Engineer: The target is the ribonuclease VapC from Actinomycetota, with this sequence: MIYLDSCALLKFIKPEPESQALRAWRAALPEGTELLTSDLARLEITRTLHRAGVDPQRIAYFVAQAVRGVYLIDLTSTVLARATAYQTPRLGTLDSLHLATADPFRVGLTAFVTYDSELAKAAADFGLPVHAPA

The starting binder is a nanobody: DVQLVESGGGLVQAGGSLRLSCAASGFTFSDYLTYWGRQAPGKGREWVSGISRSGDKTYYADSVKGRFTISRDNAKNTLYLQMNNLKPEDTALYYCARLGRGDEPPSYWGQGTQVTVSS

The predicted pose of the binder on its target:
Amino acid sequence: MIYLDSCALLKFIKPEPESQALRAWRAALPEGTELLTSDLARLEITRTLHRAGVDPQRIAYFVAQAVRGVYLIDLTSTVLARATAYQTPRLGTLDSLHLATADPFRVGLTAFVTYDSELAKAAADFGLPVHAPA
Amino acid sequence: DVQLVESGGGLVQAGGSLRLSCAASGFTFSDYLTYWGRQAPGKGREWVSGISRSGDKTYYADSVKGRFTISRDNAKNTLYLQMNNLKPEDTALYYCARLGRGDEPPSYWGQGTQVTVSS
Repeated sequence: MIYLDSCALLKFIKPEPESQALRAWRAALPEGTELLTSDLARLEITRTLHRAGVDPQRIAYFVAQAVRGVYLIDLTSTVLARATAYQTPRLGTLDSLHLATADPFRVGLTAFVTYDSELAKAAADFGLPVHAPA
Repeated sequence: DVQLVESGGGLVQAGGSLRLSCAASGFTFSDYLTYWGRQAPGKGREWVSGISRSGDKTYYADSVKGRFTISRDNAKNTLYLQMNNLKPEDTALYYCARLGRGDEPPSYWGQGTQVTVSS
């Protein structure tokens, strides 16, 4: 299984320096590999596209493209409780929700994909297999 | 028409066992990661156990690890949850779910089956 945060998913719809490398890495994954993210990622991507001045009538299309073929895991009270329990002082609220969402799947994760340095460090400290294809 | 139909719930004494089934139709069941969730009265939905498309990887919430076993039969389009050593705190409406992908809703859920564990 592969978990991707919202910054990684955005690279599927925006031309960023790592976008080509990330697409190539995704295309090289074994057939049948499951891609996961938090349902929060739809909100984060939506807000990012609004801030970037994207036409509001096109935002839903771009969000759908960013999460295409990616499973969306619910934000439950259990995820919120796990995120609350992290003691890492530099871990932001949204990043803690991604970490808490991925945590039940840790045994089966072959990659935790993020380009956020604080989330990457926290995930690595928890033993998650952090990747940032470039 | 996606359908998920749960069965096998009921009343059981603490320490007992139940096996839940979820019959899937209206989609290619073997293409989807699926899971069991539950909702106790006065609480939000809780993720309980998930399983990969092939069934070779299984995942459990800490509260059920070692007591519950998820499995799937892709030939029968059926998801299972074997629940052993049941506790009163396992009392909930249990539902199976197909995780949403892309621009779909986050999940598609069945109606659920009630599990009640008495002391």

How does it sit on the target?

Analyst: The structures and binding effects here are all model predictions, and experiments might show something different. Numbering runs sequentially along each chain and follows no antibody scheme.

The binder gathers around the target strand containing Tyr71, Leu72 and Ile73. Binder Asp31 and Leu33 in CDR1 hydrogen-bond to target Tyr71 through their backbones, while binder Leu33, Leu99 and Arg101 pack against it. In CDR3, Gly100 and Gly102 form backbone hydrogen bonds with target Leu72 and Val67, respectively. Binder Tyr35 and Ser107 hydrogen-bond to target Asp74, and Arg53 in CDR2 forms a salt bridge with target Glu34. Binder Trp47 and Tyr59 rest on the helix containing target Phe105.

Engineer: What happens with Leu33Met and Arg101Trp together?

Analyst: This design is expected to be a weaker binder than the start. Both original residues lie against target Tyr71, and Arg101 also touches target Gly69 and Val70. The new design cannot be placed reliably on the target. A longer methionine or a bulky indole may fit poorly around that tyrosine, but neither replacement can be singled out.

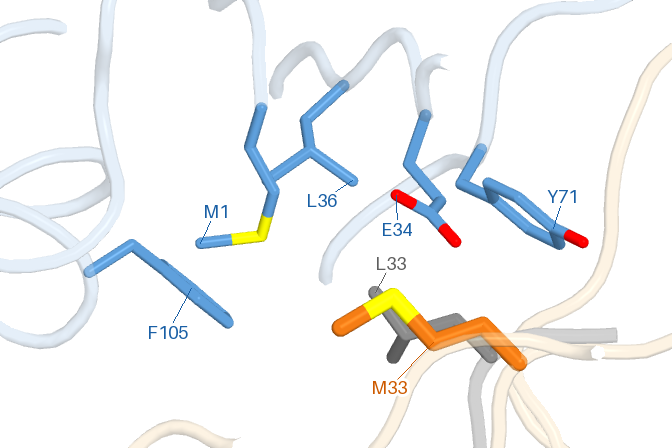
Leu33Met near target Met1, Glu34, Leu36, Tyr71 and Phe105, with the old side chain gray, the new one orange and target residues blue. Here and below, any dashes link polar atoms that lie close in one sampled model; the text counts only contacts that most of the models share.

Engineer: And Asp31Met with Tyr32Val?

Analyst: The pair is predicted to be harmful. Originally, the backbone of binder Asp31 bonds to target Tyr71, which binder Tyr32 only grazes. No dependable arrangement emerges after the replacements, so the contacts leave the cause open.

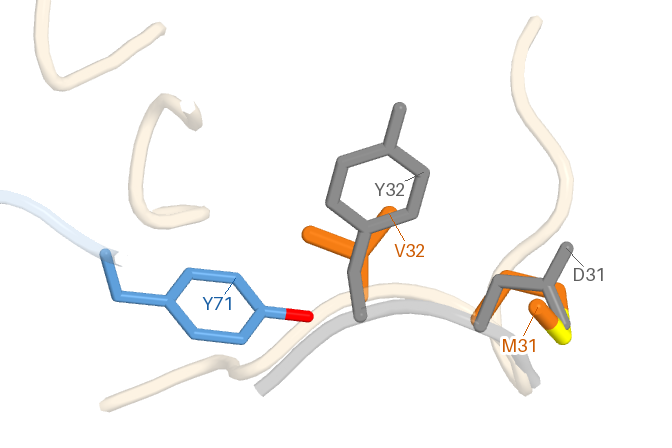
Asp31Met and Tyr32Val beside target Tyr71.

Engineer: What about Ser54Gly in CDR2?

Analyst: It is predicted to be harmless, with no real gain, so the start remains the current lead. Neither residue keeps a contact with the target, which probably explains why the small hydroxyl side chain is dispensable.

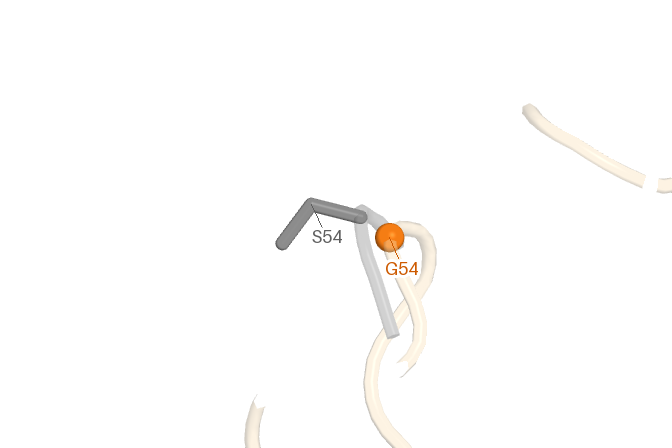
Ser54Gly, with no target residue close enough to be drawn.

Engineer: How does Leu99Tyr in CDR3 fare?

Analyst: This design is expected to be a much stronger binder and becomes the current lead. Leucine packs only against target Tyr71, whereas tyrosine also reaches target Ile73 and Phe105. Its broad aromatic ring plausibly fills this hydrophobic patch better. Elsewhere, binder Leu33 gains target Leu36 and binder Tyr59 gains target Val107, although Leu33 loses its backbone bond and binder Trp47 loses its packing on target Phe105.

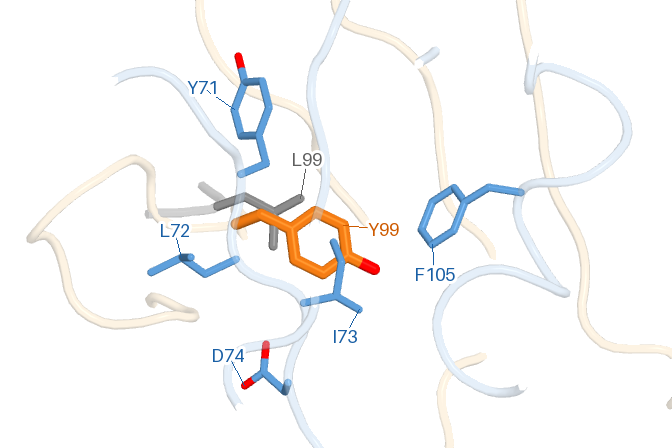
Leu99Tyr among target Tyr71, Leu72, Ile73, Asp74 and Phe105.

Engineer: With Tyr99 carried forward, what do Asp103Glu and Pro105Glu do?

Analyst: Together they are predicted to be helpful, and both join the current lead. Binder Asp103 only brushes target Arg42 and Ala64. Glutamate, one carbon longer, packs against both and forms a salt bridge with the arginine. Binder position 105 has no lasting contact before or after. Binder Arg101 gains a hydrogen bond to target Tyr71, while binder Pro106 and Ser107 lose their contacts with target Asp39 and Asp74, respectively. Since the replacements arrive together, neither can take the credit alone.

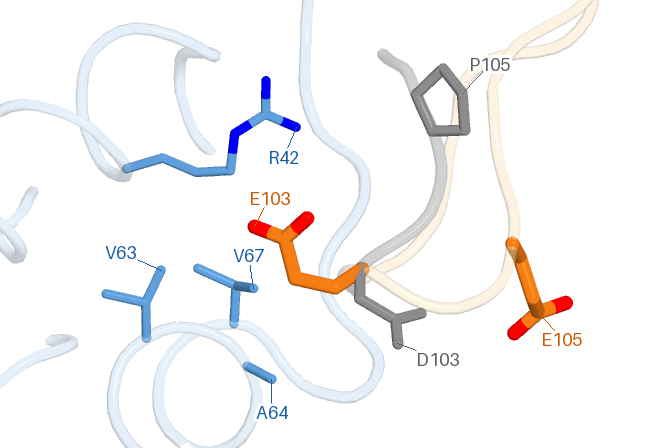
Asp103Glu and Pro105Glu, with target Arg42, Val63, Ala64 and Val67.

Engineer: What if that lead takes Tyr99Leu and Glu103Val?

Analyst: The result is expected to be a much weaker binder. Valine keeps target Ala64 but gives up the salt bridge. Leucine still touches target Tyr71 and Ile73, the same partners tyrosine has in the current lead. Further away, hydrogen bonds disappear from binder Tyr35, Arg45 and Trp47 to target Asp74, Ser77 and Thr78, respectively. That suggests a shift in how the binder sits, though this pair cannot show which replacement causes it.

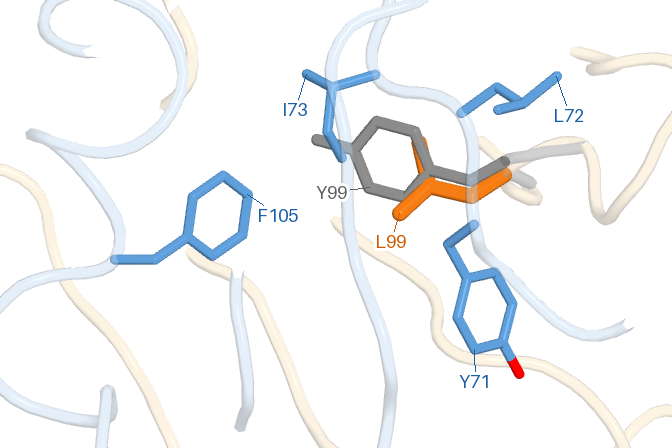
Tyr99Leu beside target Tyr71, Leu72, Ile73 and Phe105.

Engineer: How about Ser52Lys with Tyr99Val?

Analyst: This combination is predicted to be harmful. In CDR2, Ser52 hardly reaches target Glu34, while lysine forms a salt bridge with it and packs on target Met1. However, binder Arg53 loses its backbone bond to that glutamate, and the small Val99 keeps target Tyr71 but loses Ile73. Those losses may outweigh the new charge pair.

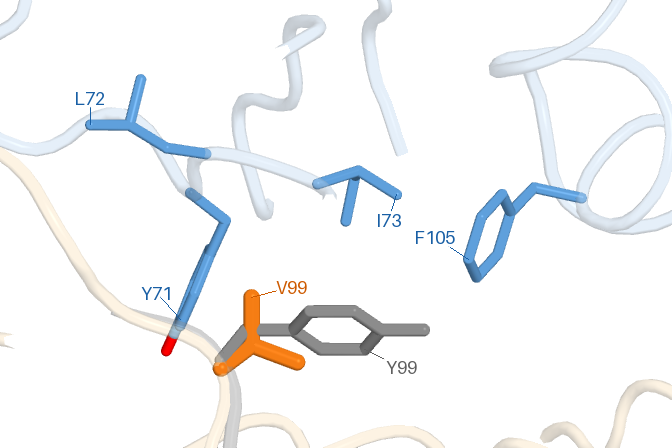
Tyr99Val near target Tyr71, Leu72, Ile73 and Phe105.

Engineer: What does Arg53Tyr do?

Analyst: It is predicted to be very harmful. Binder Arg53 packs against and hydrogen-bonds to both Gly32 and Glu34 in a target loop, and it pairs its charge with the glutamate. The tyrosine design has no trustworthy placement. A rigid, neutral ring probably cannot stand in for a flexible, positive side chain at this acidic spot.

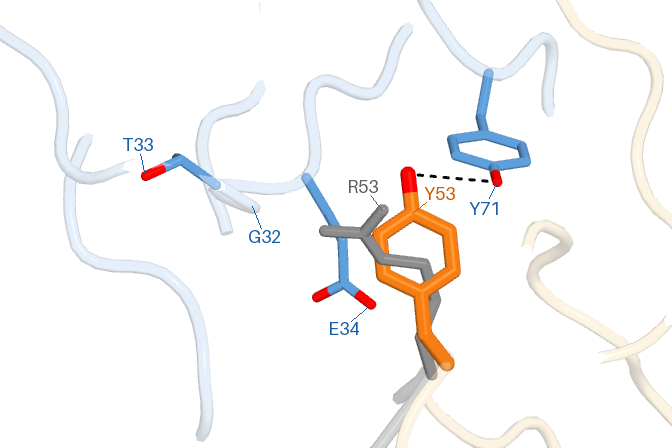
Arg53Tyr with target Gly32, Thr33, Glu34 and Tyr71.

Engineer: And Glu103Val by itself?

Analyst: It is predicted to be harmless but no improvement, so the current lead keeps Glu103. Valine retains the packing on target Ala64 and loses target Arg42, while binder Leu33 picks up a contact with target Glu34. The salt bridge therefore looks dispensable. The earlier gain might instead come from removing Asp103 or from Pro105Glu, but no design separates those possibilities.

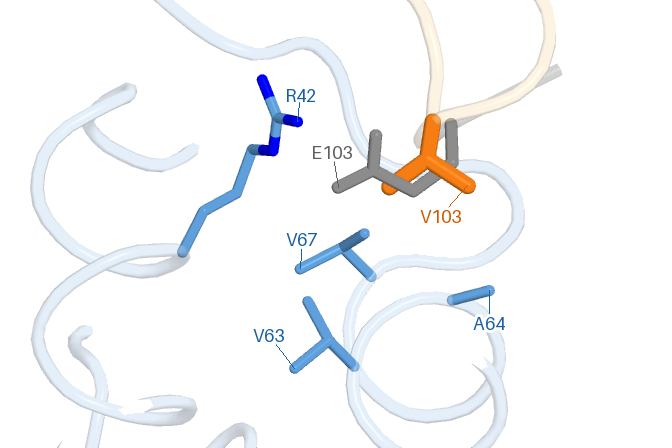
Glu103Val facing target Arg42, Val63, Ala64 and Val67.

Engineer: What about Tyr99Leu by itself?

Analyst: That design is expected to be a much weaker binder, so this replacement is enough to account for the loss when paired with Glu103Val. Leucine touches target Tyr71 and Ile73 just as tyrosine does, yet binder Tyr35 again loses its bond to target Asp74, and framework Arg45 loses its bonds to target Ser77. The larger ring may hold the binder in a position that lets those other bonds form.

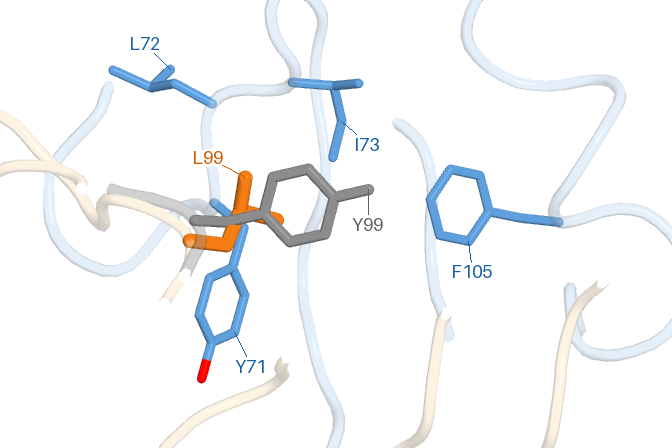
Tyr99Leu against target Tyr71, Leu72, Ile73 and Phe105.

Engineer: How does Tyr35Thr turn out?

Analyst: It is predicted to be highly harmful. Binder Tyr35 hydrogen-bonds to target Asp74, and with threonine the binding arrangement becomes uncertain. Threonine also carries a hydroxyl, but its side chain is probably too short to span the same distance.

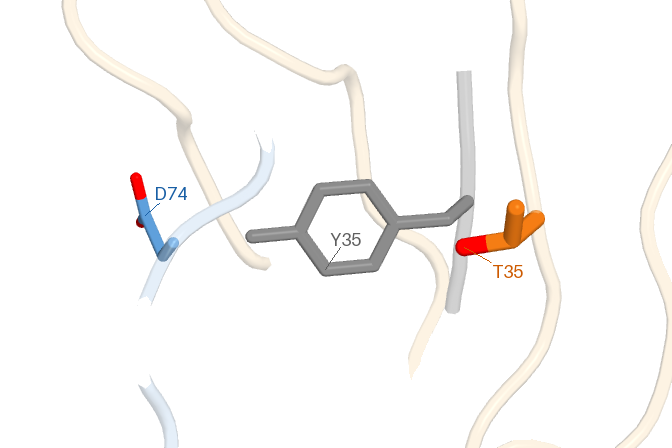
Tyr35Thr near target Asp74.

Engineer: What comes of Tyr32Phe with Gly102Met?

Analyst: This is expected to be a far weaker binder. Binder position 32 just skims target Tyr71 with either ring. In the current lead, Gly102 makes a backbone-to-backbone hydrogen bond with target Val70, which methionine trades for packing on target Val67. Binder Arg101 also loses target Gly69 and its bond to Tyr71, and binder Glu103 loses target Ala64. The changes cluster in CDR3, making Gly102Met the likelier cause, though it is not isolated here.

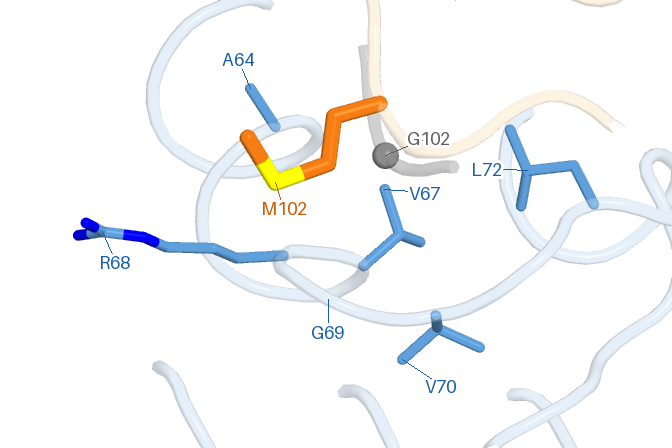
Gly102Met among target Ala64, Val67, Gly69, Val70 and Leu72.

Engineer: And Tyr32Leu with Thr58Ile?

Analyst: These replacements are predicted to be harmful. Binder Leu32 packs against target Tyr71, which the original tyrosine only grazes, while position 58 in CDR2 stays in marginal contact with target Val107. The contacts do not explain the decline.

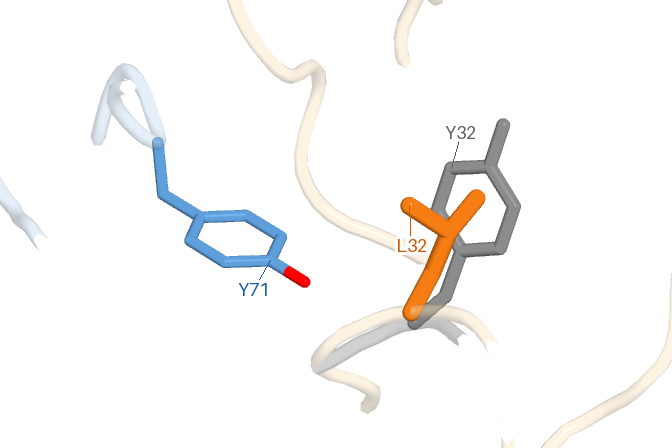
Tyr32Leu next to target Tyr71.

Engineer: What is the effect of Gly102Leu?

Analyst: On its own it is predicted to be very harmful. Like methionine, leucine packs on target Val67 and gives up the backbone bond to target Val70. Binder Arg101 loses the same contacts as it does beside methionine, and binder Glu103 loses its salt bridge. Glycine has no side chain and allows unusual backbone angles, which probably lets this loop lie close along the target.

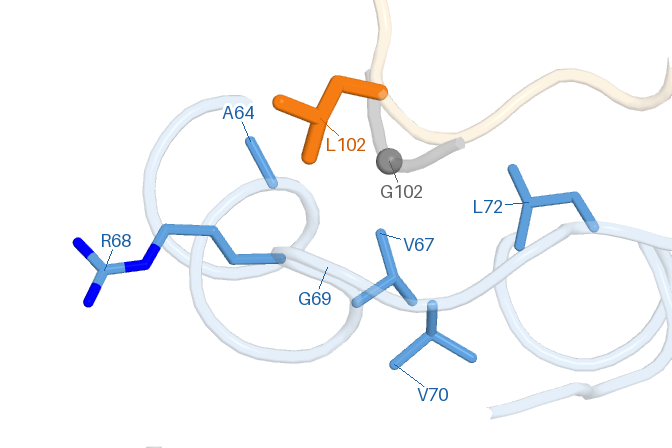
Gly102Leu beside target Ala64, Val67, Gly69, Val70 and Leu72.

Engineer: How do Arg101Pro and Glu103Ser fare?

Analyst: The design carrying both is expected to be a much weaker binder. Proline still packs on target Gly69 and Tyr71 but lacks arginine's hydrogen bond to the tyrosine. Serine loses the salt bridge and only lightly touches target Arg42, Ala64, Val67 and Leu72. Since valine is tolerated at binder position 103, proline's stiff backbone and missing bond are plausible causes, but serine's poorer packing could contribute too.

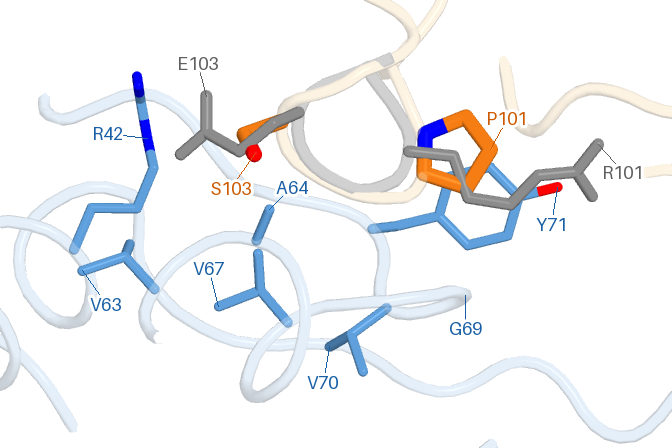
Arg101Pro and Glu103Ser with target Arg42, Ala64, Val67, Gly69 and Tyr71.

Engineer: What about Thr58Asn with Gly102Tyr?

Analyst: The pair is predicted to be severely harmful. In the current lead, Thr58 scarcely meets target Val107, while Gly102 bonds to the backbone of target Val70. The new design has no reliable placement. A ring crowding the loop would fit the other results at position 102, although a contribution from Thr58Asn cannot be excluded.

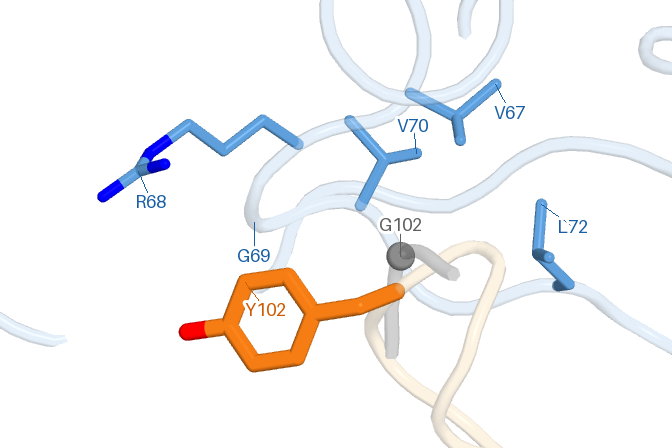
Gly102Tyr near target Val67, Arg68, Gly69, Val70 and Leu72.

Engineer: Which design comes out best overall?

Analyst: The one carrying Leu99Tyr, Asp103Glu and Pro105Glu is expected to be a much stronger binder than the start, and its interface is modelled with confidence. Its sequence is: DVQLVESGGGLVQAGGSLRLSCAASGFTFSDYLTYWGRQAPGKGREWVSGISRSGDKTYYADSVKGRFTISRDNAKNTLYLQMNNLKPEDTALYYCARYGRGEEEPSYWGQGTQVTVSS

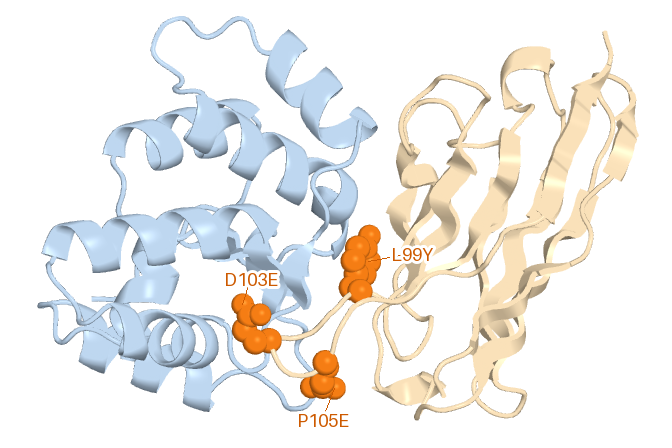
The whole final complex, with the target pale blue, the binder pale orange and the side chains from Leu99Tyr, Asp103Glu and Pro105Glu as orange spheres.

Engineer: So what does this target want from a binder?

Analyst: The predictions favor close coverage of the target strand from Tyr71 to Ile73. At binder position 99, that means the broad ring of tyrosine over leucine or valine. The following Gly100, Arg101 and Gly102 supply backbone bonds to target Leu72 and Val70 and a hydrogen bond to target Tyr71. Around this core, the predictions favor a long hydrogen-bond donor at binder position 35, tyrosine for target Asp74, and a positive arginine at 53 for target Glu34. Binder Trp47 and Tyr59 cover the target helix around Phe105, though no replacement tests them.

Binder position 54 tolerates glycine, and 103 accepts either glutamate or valine, both of which pack on target Ala64. The changes to avoid are bulk at binder position 102, shorter side chains at 35 or 99, a neutral ring at 53 and possibly proline at 101. A new local contact is not enough to improve predicted binding when the surrounding packing and hydrogen bonds give way.